The target is tritrans,polycis-undecaprenyl-diphosphate synthase (geranylgeranyl-diphosphate specific) from Aeropyrum.

Target sequence: MGQPRAIGIIPDGNRRWASLRGENLYIAYYTGYRNVKRILTYIRDFYPAIRSVYLYVLSRDNCSKRSRAELSILYRIMRRSIERDIAEIEKGGASLVIVGDINHPNLPDNIRESLAPYHFDMYLKKGSLPDGRRVVAGLCYDPFWEIEHYTPKTLPSRLLDEIDLVIRTGGEKRLSSFFPLLTRYAELYFIDKLWPDFTREDLDRAVQWFSTRRRPMGR

Starting nanobody, numbered sequentially rather than by an antibody scheme: QVQLQESGGGLVQAGGSLRLSCAASGITSSNYIMAWYRQTPGKQRERIAIIHNNGSTGYVDSVKGRFTISRDDAKNTMYLQMNSLIPEDTAVYYCNLMIIEGQSSENFWGRGTQVTVSS

Predicted structure:
Amino acid sequence: MGQPRAIGIIPDGNRRWASLRGENLYIAYYTGYRNVKRILTYIRDFYPAIRSVYLYVLSRDNCSKRSRAELSILYRIMRRSIERDIAEIEKGGASLVIVGDINHPNLPDNIRESLAPYHFDMYLKKGSLPDGRRVVAGLCYDPFWEIEHYTPKTLPSRLLDEIDLVIRTGGEKRLSSFFPLLTRYAELYFIDKLWPDFTREDLDRAVQWFSTRRRPMGR
Amino acid sequence: QVQLQESGGGLVQAGGSLRLSCAASGITSSNYIMAWYRQTPGKQRERIAIIHNNGSTGYVDSVKGRFTISRDDAKNTMYLQMNSLIPEDTAVYYCNLMIIEGQSSENFWGRGTQVTVSS
């Protein structure tokens, strides 16, 4: 019985969490951001066998359809934290890989410029992906965009680790276009809790639940 | 009924070593996680080391390289080897076992053992 080598996290429910508490969107997204950091640190410390963690930061639909005001809140949080977060990931022995349409017109230039060195395309240009553990962030990601932007041999979904376990908070039982080519054999762990309420013990339960799954993988 | 019994705590000089033991009985599931926690007065109990069913281990940064968790499955006993102890390691140390069934879990705790590191 083994742990997943790669997990995906869809941290849904931040807006509902804030609405239920009468809090503004800044508090909603900031609280969600802090919980992502806490969970990543917890995985680093207590699950070193997990080599890849995939995070659904924004779908391409989010980038296109969310209001300008809402997106500016997310981008403000990102701008204030990007350098520190990258340094923390690298200090922990992992590499950041950004997958998605970072040239999307609604993504601010300063965010794009800060993240471009860590984009999948830059690693592809260098000829290799990082060898060690990875934090893979889906930013303005869409599977049709992926298929159209790359050749069959250069797709992120061809070259990155297949996802063994997907954890989605927020009560919805769907993938919402989260890396469909990487999730073909993934165990799907749906939990009703909203993302700010997702605990480190919830992660323990999800990973241990995975270890009990029988995984024929098409056989 | 799961029962956990810690032993091996005590007073030790800074730079010294201790080995904590946790004897487990009454385990009825093969699907569990074992861990060591510690608690200082006025602070929340924190997990410091974990050992998974496949034998892999994990640690918080403050104890990495100094503490080693291990397990003897034949004796149903978990250990924490604590080397290069510092006064900040002074705490009550708890053995934890978490049994997981489906999406639910149950935690079992020992009574704790005091570790005191003097300067």

All structures and binding outcomes here are computed predictions, not measurements.

Trial 1 makes Ser30→Asn in the binder's CDR1. The variant is predicted to associate about as readily as its parent, the starting design. Neither side chain keeps a lasting contact with the target, and new packing between binder Ile33 and target Asp204 brings no evident benefit. Ser30 stays.

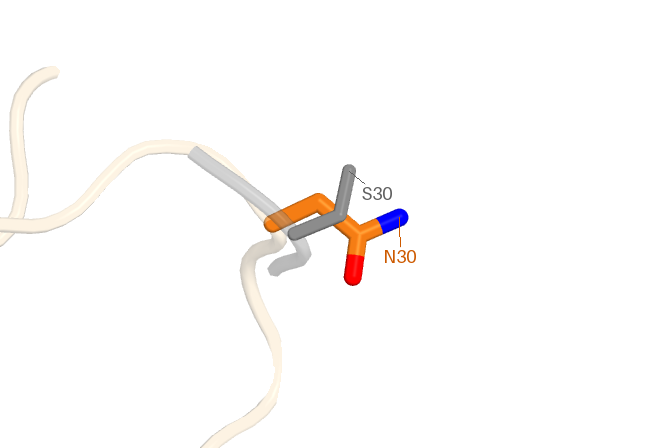
Ser30→Asn, with the old side chain gray and the new one orange; target residues, blue in close-ups, are too distant to appear here. Only one of the repeated predictions is pictured each time, with dashes for its possible hydrogen bonds; the description keeps to bonds found in a majority of the models.

Trial 2 puts Gly102→Ser into CDR3, and the target is expected to find this binder a looser partner. Glycine grazes target Trp209, and serine adds only a brush with Tyr189. These contacts do not explain the loss; the loop may need glycine's backbone freedom. Gly102 stays.

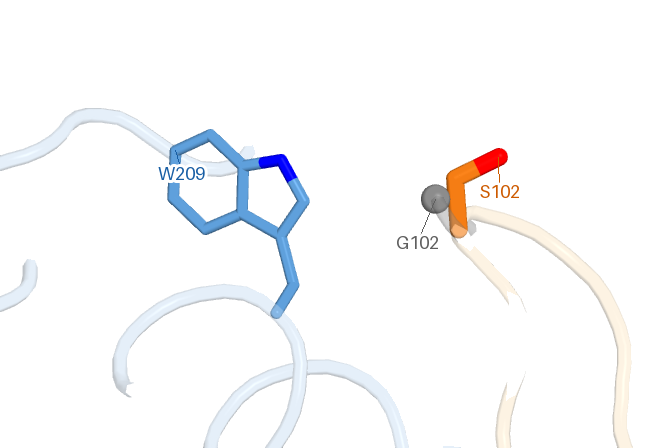
Gly102→Ser beside target Trp209.

With Gln103→Arg in CDR3, trial 3 grips the target better in the prediction. Glutamine lies against target Tyr189. Arginine keeps that contact, reaches Trp209 and hydrogen-bonds to the backbone of Phe190. Its long chain and flat, hydrogen-donating tip plausibly suit these aromatic rings and the nearby backbone, at least in this design. The variant becomes the parent.

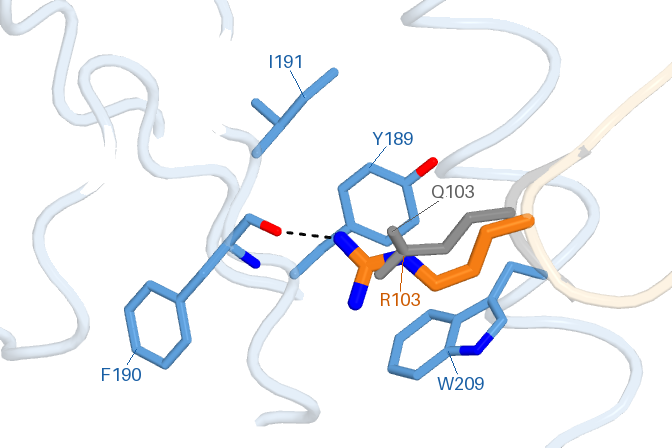
Gln103→Arg with target Tyr189, Phe190, Ile191 and Trp209.

Trial 4, Met98→Phe in CDR3, is predicted to associate less readily than the parent. Methionine rests against target Glu201 and Asp204, and the ring extends this to Arg205, but binder Arg103 loses its packing with target Trp209. Among its present neighbours, the rigid ring may be hard to fit without shifting the loop. The mutation is not kept.

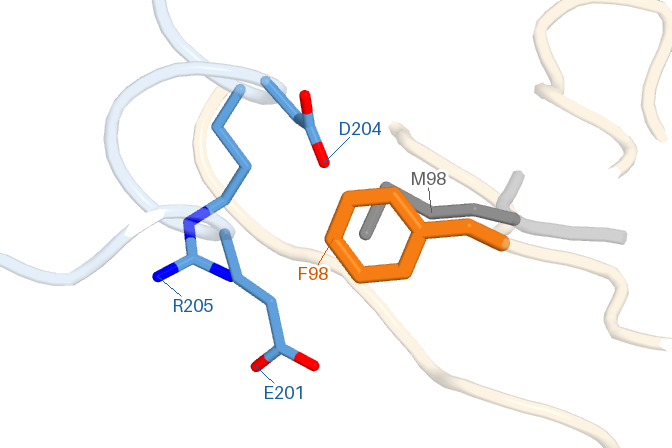
Met98→Phe with target Glu201, Asp204 and Arg205.

Trial 5 combines Tyr32→Phe in CDR1 with Ser104→Thr and Asn107→Tyr in CDR3, giving a far looser predicted partner. Position 32 loses a faint contact with target Gln208, while 104 still only skims Arg205. Asn107 hydrogen-bonds to target Glu201, whereas tyrosine leans on Glu201 and bonds to Asp204. Binder Met98 also comes off target Glu201, and binder Arg103 off Trp209. The larger residue at 107 may disturb CDR3, but no mutation is isolated. The parent stands.

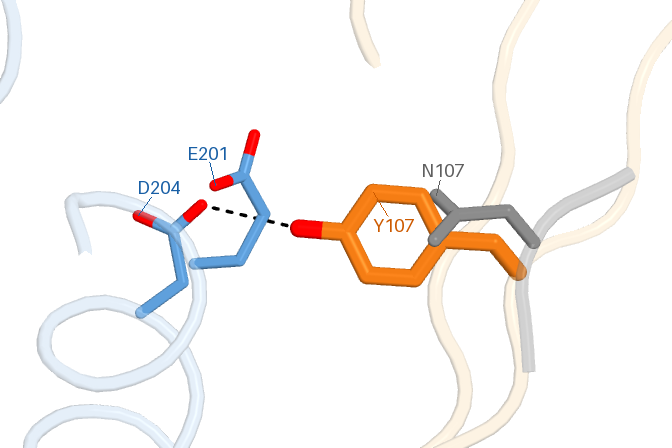
Asn107→Tyr with target Glu201 and Asp204.

With Asn31→Asp in CDR1, trial 6 has a far worse modelled grip. Asparagine hydrogen-bonds to target Gln208 and sits against Thr212; aspartate hardly reaches either, and binder Arg103 loses target Trp209. The two side chains are nearly the same size, so the likely cause is chemical: an amide that can donate hydrogen bonds becomes a charged group that only accepts them. Asn31 stays.

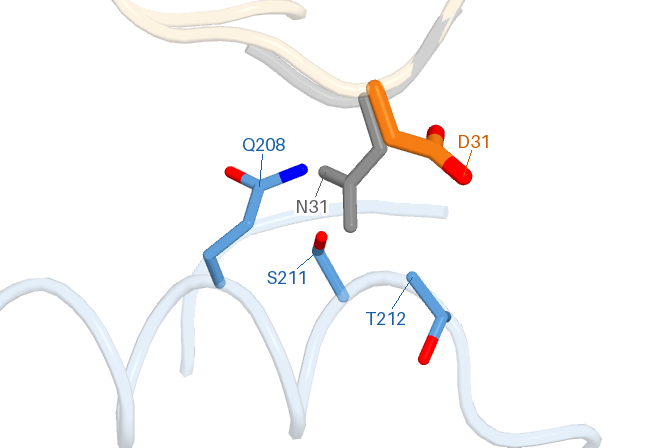
Asn31→Asp with target Gln208, Ser211 and Thr212.

Trial 7, Gly102→Leu, is computed to associate far less readily than the parent. Leucine, like glycine, only grazes target Trp209, while neighbouring binder Arg103 loses its hold on target Tyr189, Phe190 and Trp209. Taken with the serine result, this suggests that a side chain at 102 works against the loop's preferred shape. Glycine is retained.

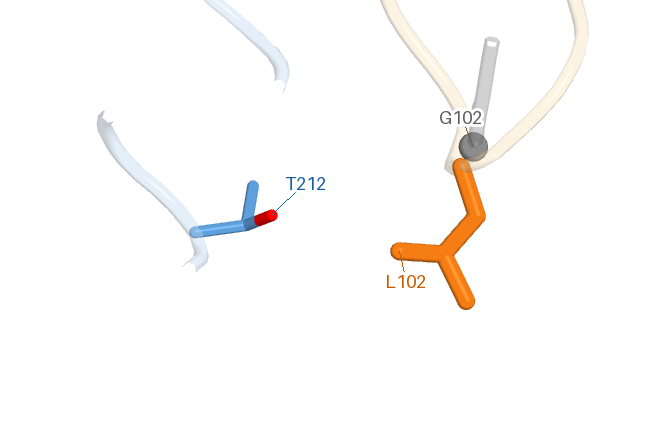
Gly102→Leu with target Thr212.

Trial 8 introduces His52→Gln in CDR2 with Arg103→Ile and Ser104→Ala in CDR3. The target is expected to find this a much looser partner. Gln52 keeps the packing with target Tyr47 but trades histidine's hydrogen bonds to Gln3 and the Phe46 backbone for one to Gln208. Ile103, short and nonpolar, gives up arginine's contacts and merely brushes target Arg205, which Ala104 no longer steadily reaches. Losses in either loop could be responsible, and the set is dropped.

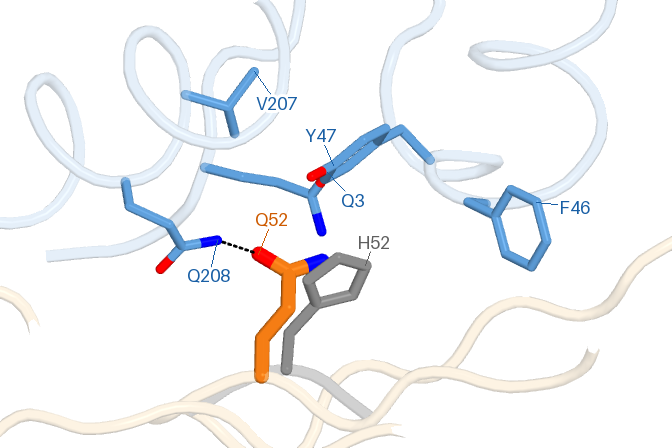
His52→Gln with target Gln3, Phe46, Tyr47, Val207 and Gln208.

With Ile50→Met and Tyr59→Met in CDR2 and Ser105→Gly in CDR3, trial 9 is predicted to grip far worse. Met50 adds target Tyr47 to the existing Phe46 contact, and Met59 preserves the backbone-to-backbone hydrogen bond with target Asp45. Gly105 loses serine's hydrogen bonds to target Glu201 and Arg205 and most of its packing, while binder Arg103 slips from target Trp209. The missing serine hydroxyl is a plausible cause, though it is not tested alone. None is kept.

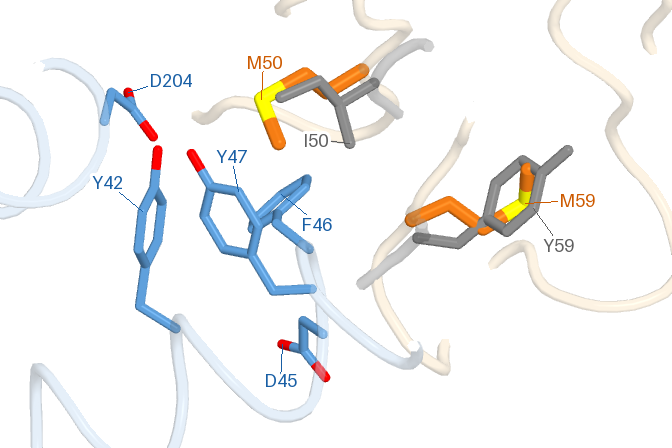
Ile50→Met and Tyr59→Met with target Tyr42, Asp45, Phe46, Tyr47 and Asp204.

Trial 10 carries Ser56→Asp in CDR2 with Met98→Arg and Arg103→Gln, and is predicted to associate far less readily. In the parent, Ser56 skims target Gln3, Met98 lies against Glu201 and Asp204, and Arg103 engages the aromatic patch. The variant cannot be placed reliably on the target, so there are no new contacts to explain the result. The parent is unchanged.

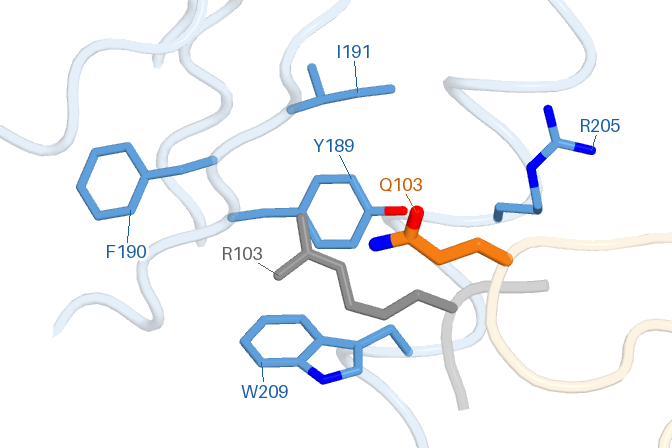
Arg103→Gln with target Tyr189, Phe190, Ile191, Arg205 and Trp209.

Trial 11 joins Ile33→Val in CDR1 to Ile100→Leu and Gly102→Ala in CDR3, making a far looser partner in the model. Ile33 presses against target Asp204 and Gln208, whereas valine only just meets Gln208. Leu100 retains the packing with target Arg205 and Gln208. Binder Arg103 loses target Tyr189, Phe190 and Trp209, as it does with Leu102, which points to the replaced glycine without proving it responsible. All are discarded.

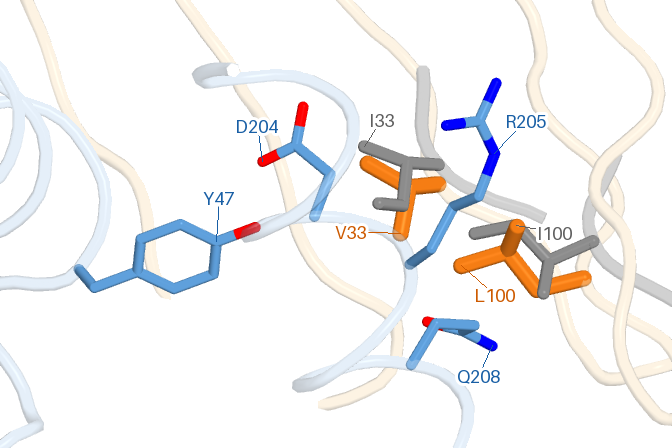
Ile100→Leu and Ile33→Val with target Tyr47, Asp204, Arg205 and Gln208.

With Ile33→Val, Ile100→Leu and Ser104→Tyr, trial 12 has a far worse predicted grip. The parent's isoleucines meet the target helix at Asp204, Arg205 and Gln208, and Ser104 lightly touches Arg205. The variant has no dependable binding arrangement to compare with these. Gly102 is intact here, so the mutations shared with trial 11 may carry a cost of their own, as may the bulky tyrosine. The parent stands.

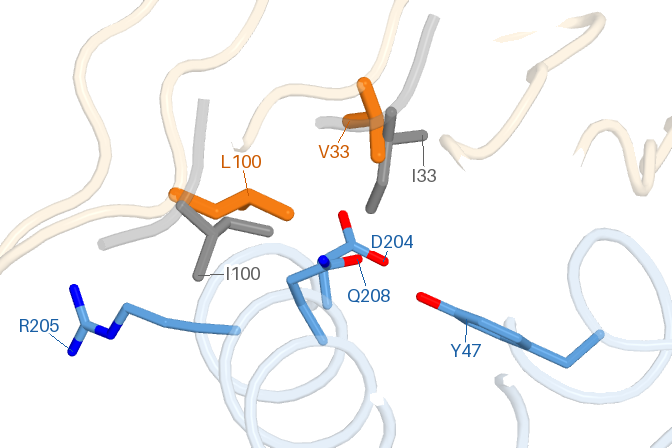
Ile100→Leu and Ile33→Val near target Tyr47, Asp204, Arg205 and Gln208.

Trial 13, Ile33→Leu, is predicted to associate more readily than the parent. Both isomers sit against target Asp204 and Gln208, so the contacts alone do not account for the gain. Moving the branch one carbon outward may give an easier fit against the helix. Leu33 joins Arg103 in the new parent.

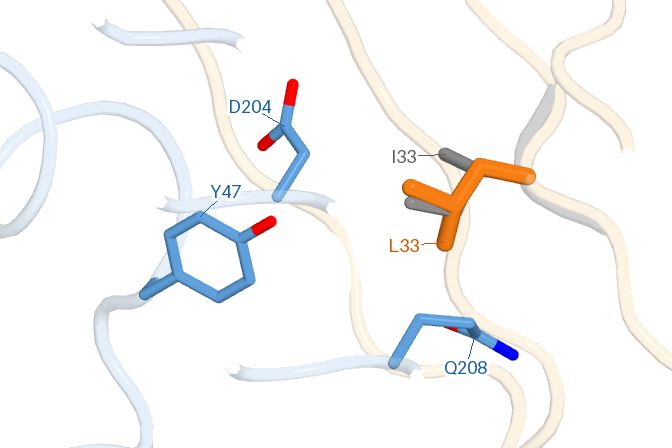
Ile33→Leu with target Tyr47, Asp204 and Gln208.

Trial 14 introduces Ile50→Val, Met98→Phe and Ile100→Val, and the target is expected to find the binder a tighter partner. Val50 still meets target Phe46, and Val100 still meets Arg205 and Gln208. Met98 packs only with target Glu201 in this parent, while phenylalanine also covers Asp204 and Arg205.

CDR1 changes its contacts too. Binder Asn31 gains hydrogen bonds to target Ser211 and the Gln208 backbone, and the backbone of binder Tyr32 bonds to Gln208, although Leu33 stops packing there. Since Phe98 alone is unfavourable in trial 4, the smaller valines or Leu33 may help accommodate it, but the gain cannot be assigned to one mutation. All three pass into the parent.

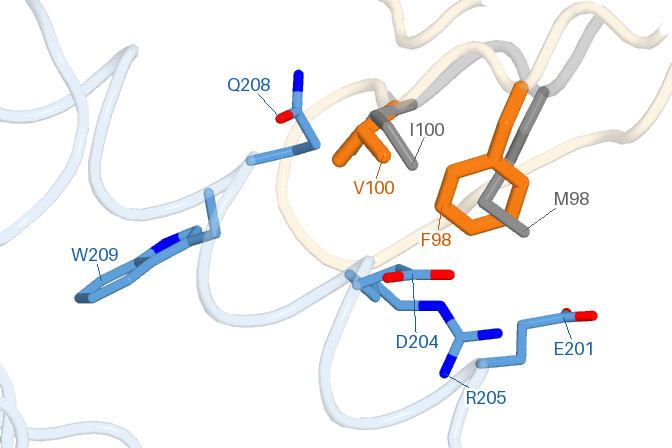
Met98→Phe and Ile100→Val with target Glu201, Asp204, Arg205, Gln208 and Trp209.

With the reversion Arg103→Gln, trial 15 is modelled to grip about the same. Glutamine keeps target Tyr189 but loses Trp209 and the Phe190 backbone bond, while binder Leu33 regains target Gln208. Arginine's earlier advantage appears to depend on context, perhaps mattering less now that CDR1 is more fully bonded. The parent keeps Arg103.

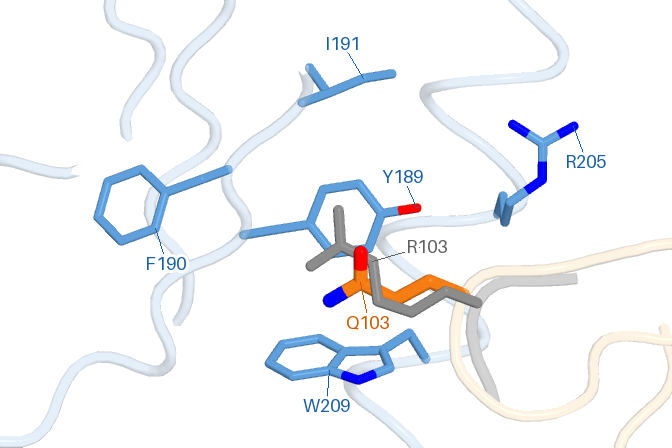
Arg103→Gln beside target Tyr189, Phe190, Ile191, Arg205 and Trp209.

Trial 16, Leu33→Val, is predicted to associate about as readily as the parent. Packing shifts from target Asp204 to Gln208, and binder Tyr32 loses its backbone hydrogen bond to Gln208. These changes may roughly offset each other. Leu33 stays.

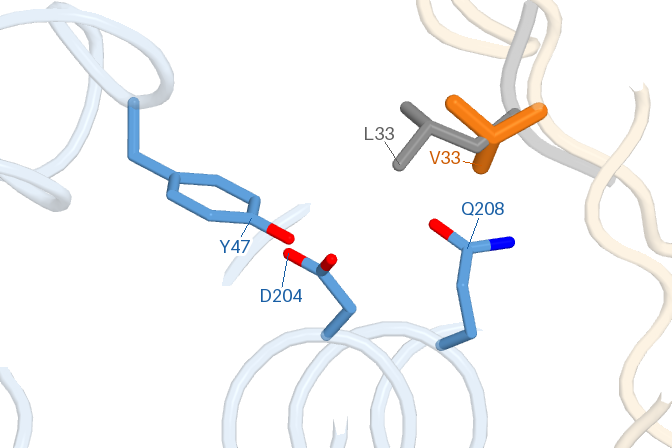
Leu33→Val with target Tyr47, Asp204 and Gln208.

The best design overall comes from trial 14. It carries Ile33→Leu, Ile50→Val, Met98→Phe, Ile100→Val and Gln103→Arg, has a confidently modelled interface, and is predicted to bind far better than the start.

Final sequence: QVQLQESGGGLVQAGGSLRLSCAASGITSSNYLMAWYRQTPGKQRERIAVIHNNGSTGYVDSVKGRFTISRDDAKNTMYLQMNSLIPEDTAVYYCNLFIVEGRSSENFWGRGTQVTVSS

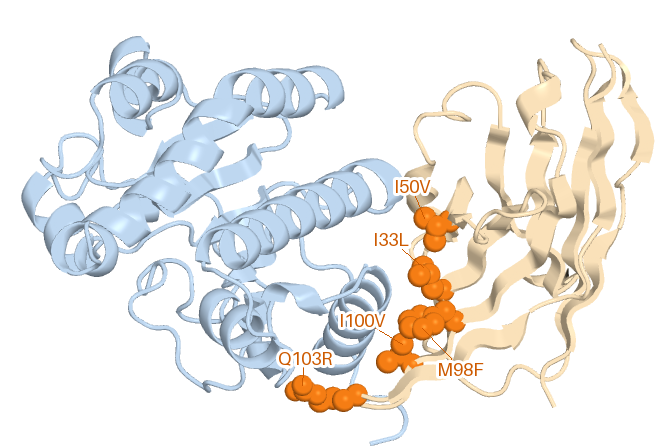
The final complex, with the target pale blue, the binder pale orange and the side chains that differ from the start as orange spheres.

The predictions favour a binder that covers the target helix from Glu201 to Thr212 with nonpolar side chains bordered by small, neutral hydrogen-bonding ones. Binder Leu33, Phe98 and Val100 supply the packing, and their sizes seem best chosen together: in this setting phenylalanine fits at 98 and valine is tolerated at 33. Around them, binder Asn31 bonds to target Gln208 and Ser211, Ser105 to target Arg205, and Asn107 to target Glu201.

Beside the helix, the favoured design holds binder Val50 against target Phe46, and hydrogen-bonds His52 to target Gln3 and the Phe46 backbone. The binder's Tyr59 backbone pairs with that of target Asp45. Framework Arg47, never varied, bonds to target Tyr42 and forms a salt bridge with Asp204. At target Tyr189 and Trp209, the predictions favour binder Gly102 followed by a long polar residue at 103, with arginine ahead in the starting design and glutamine comparable in the final one.

The clearest things to avoid are a side chain at binder position 102 and aspartate at 31. Replacing His52, Ser105 or Asn107, or placing leucine at 100, also accompanies large predicted losses, though only in combinations that leave each mutation's share uncertain.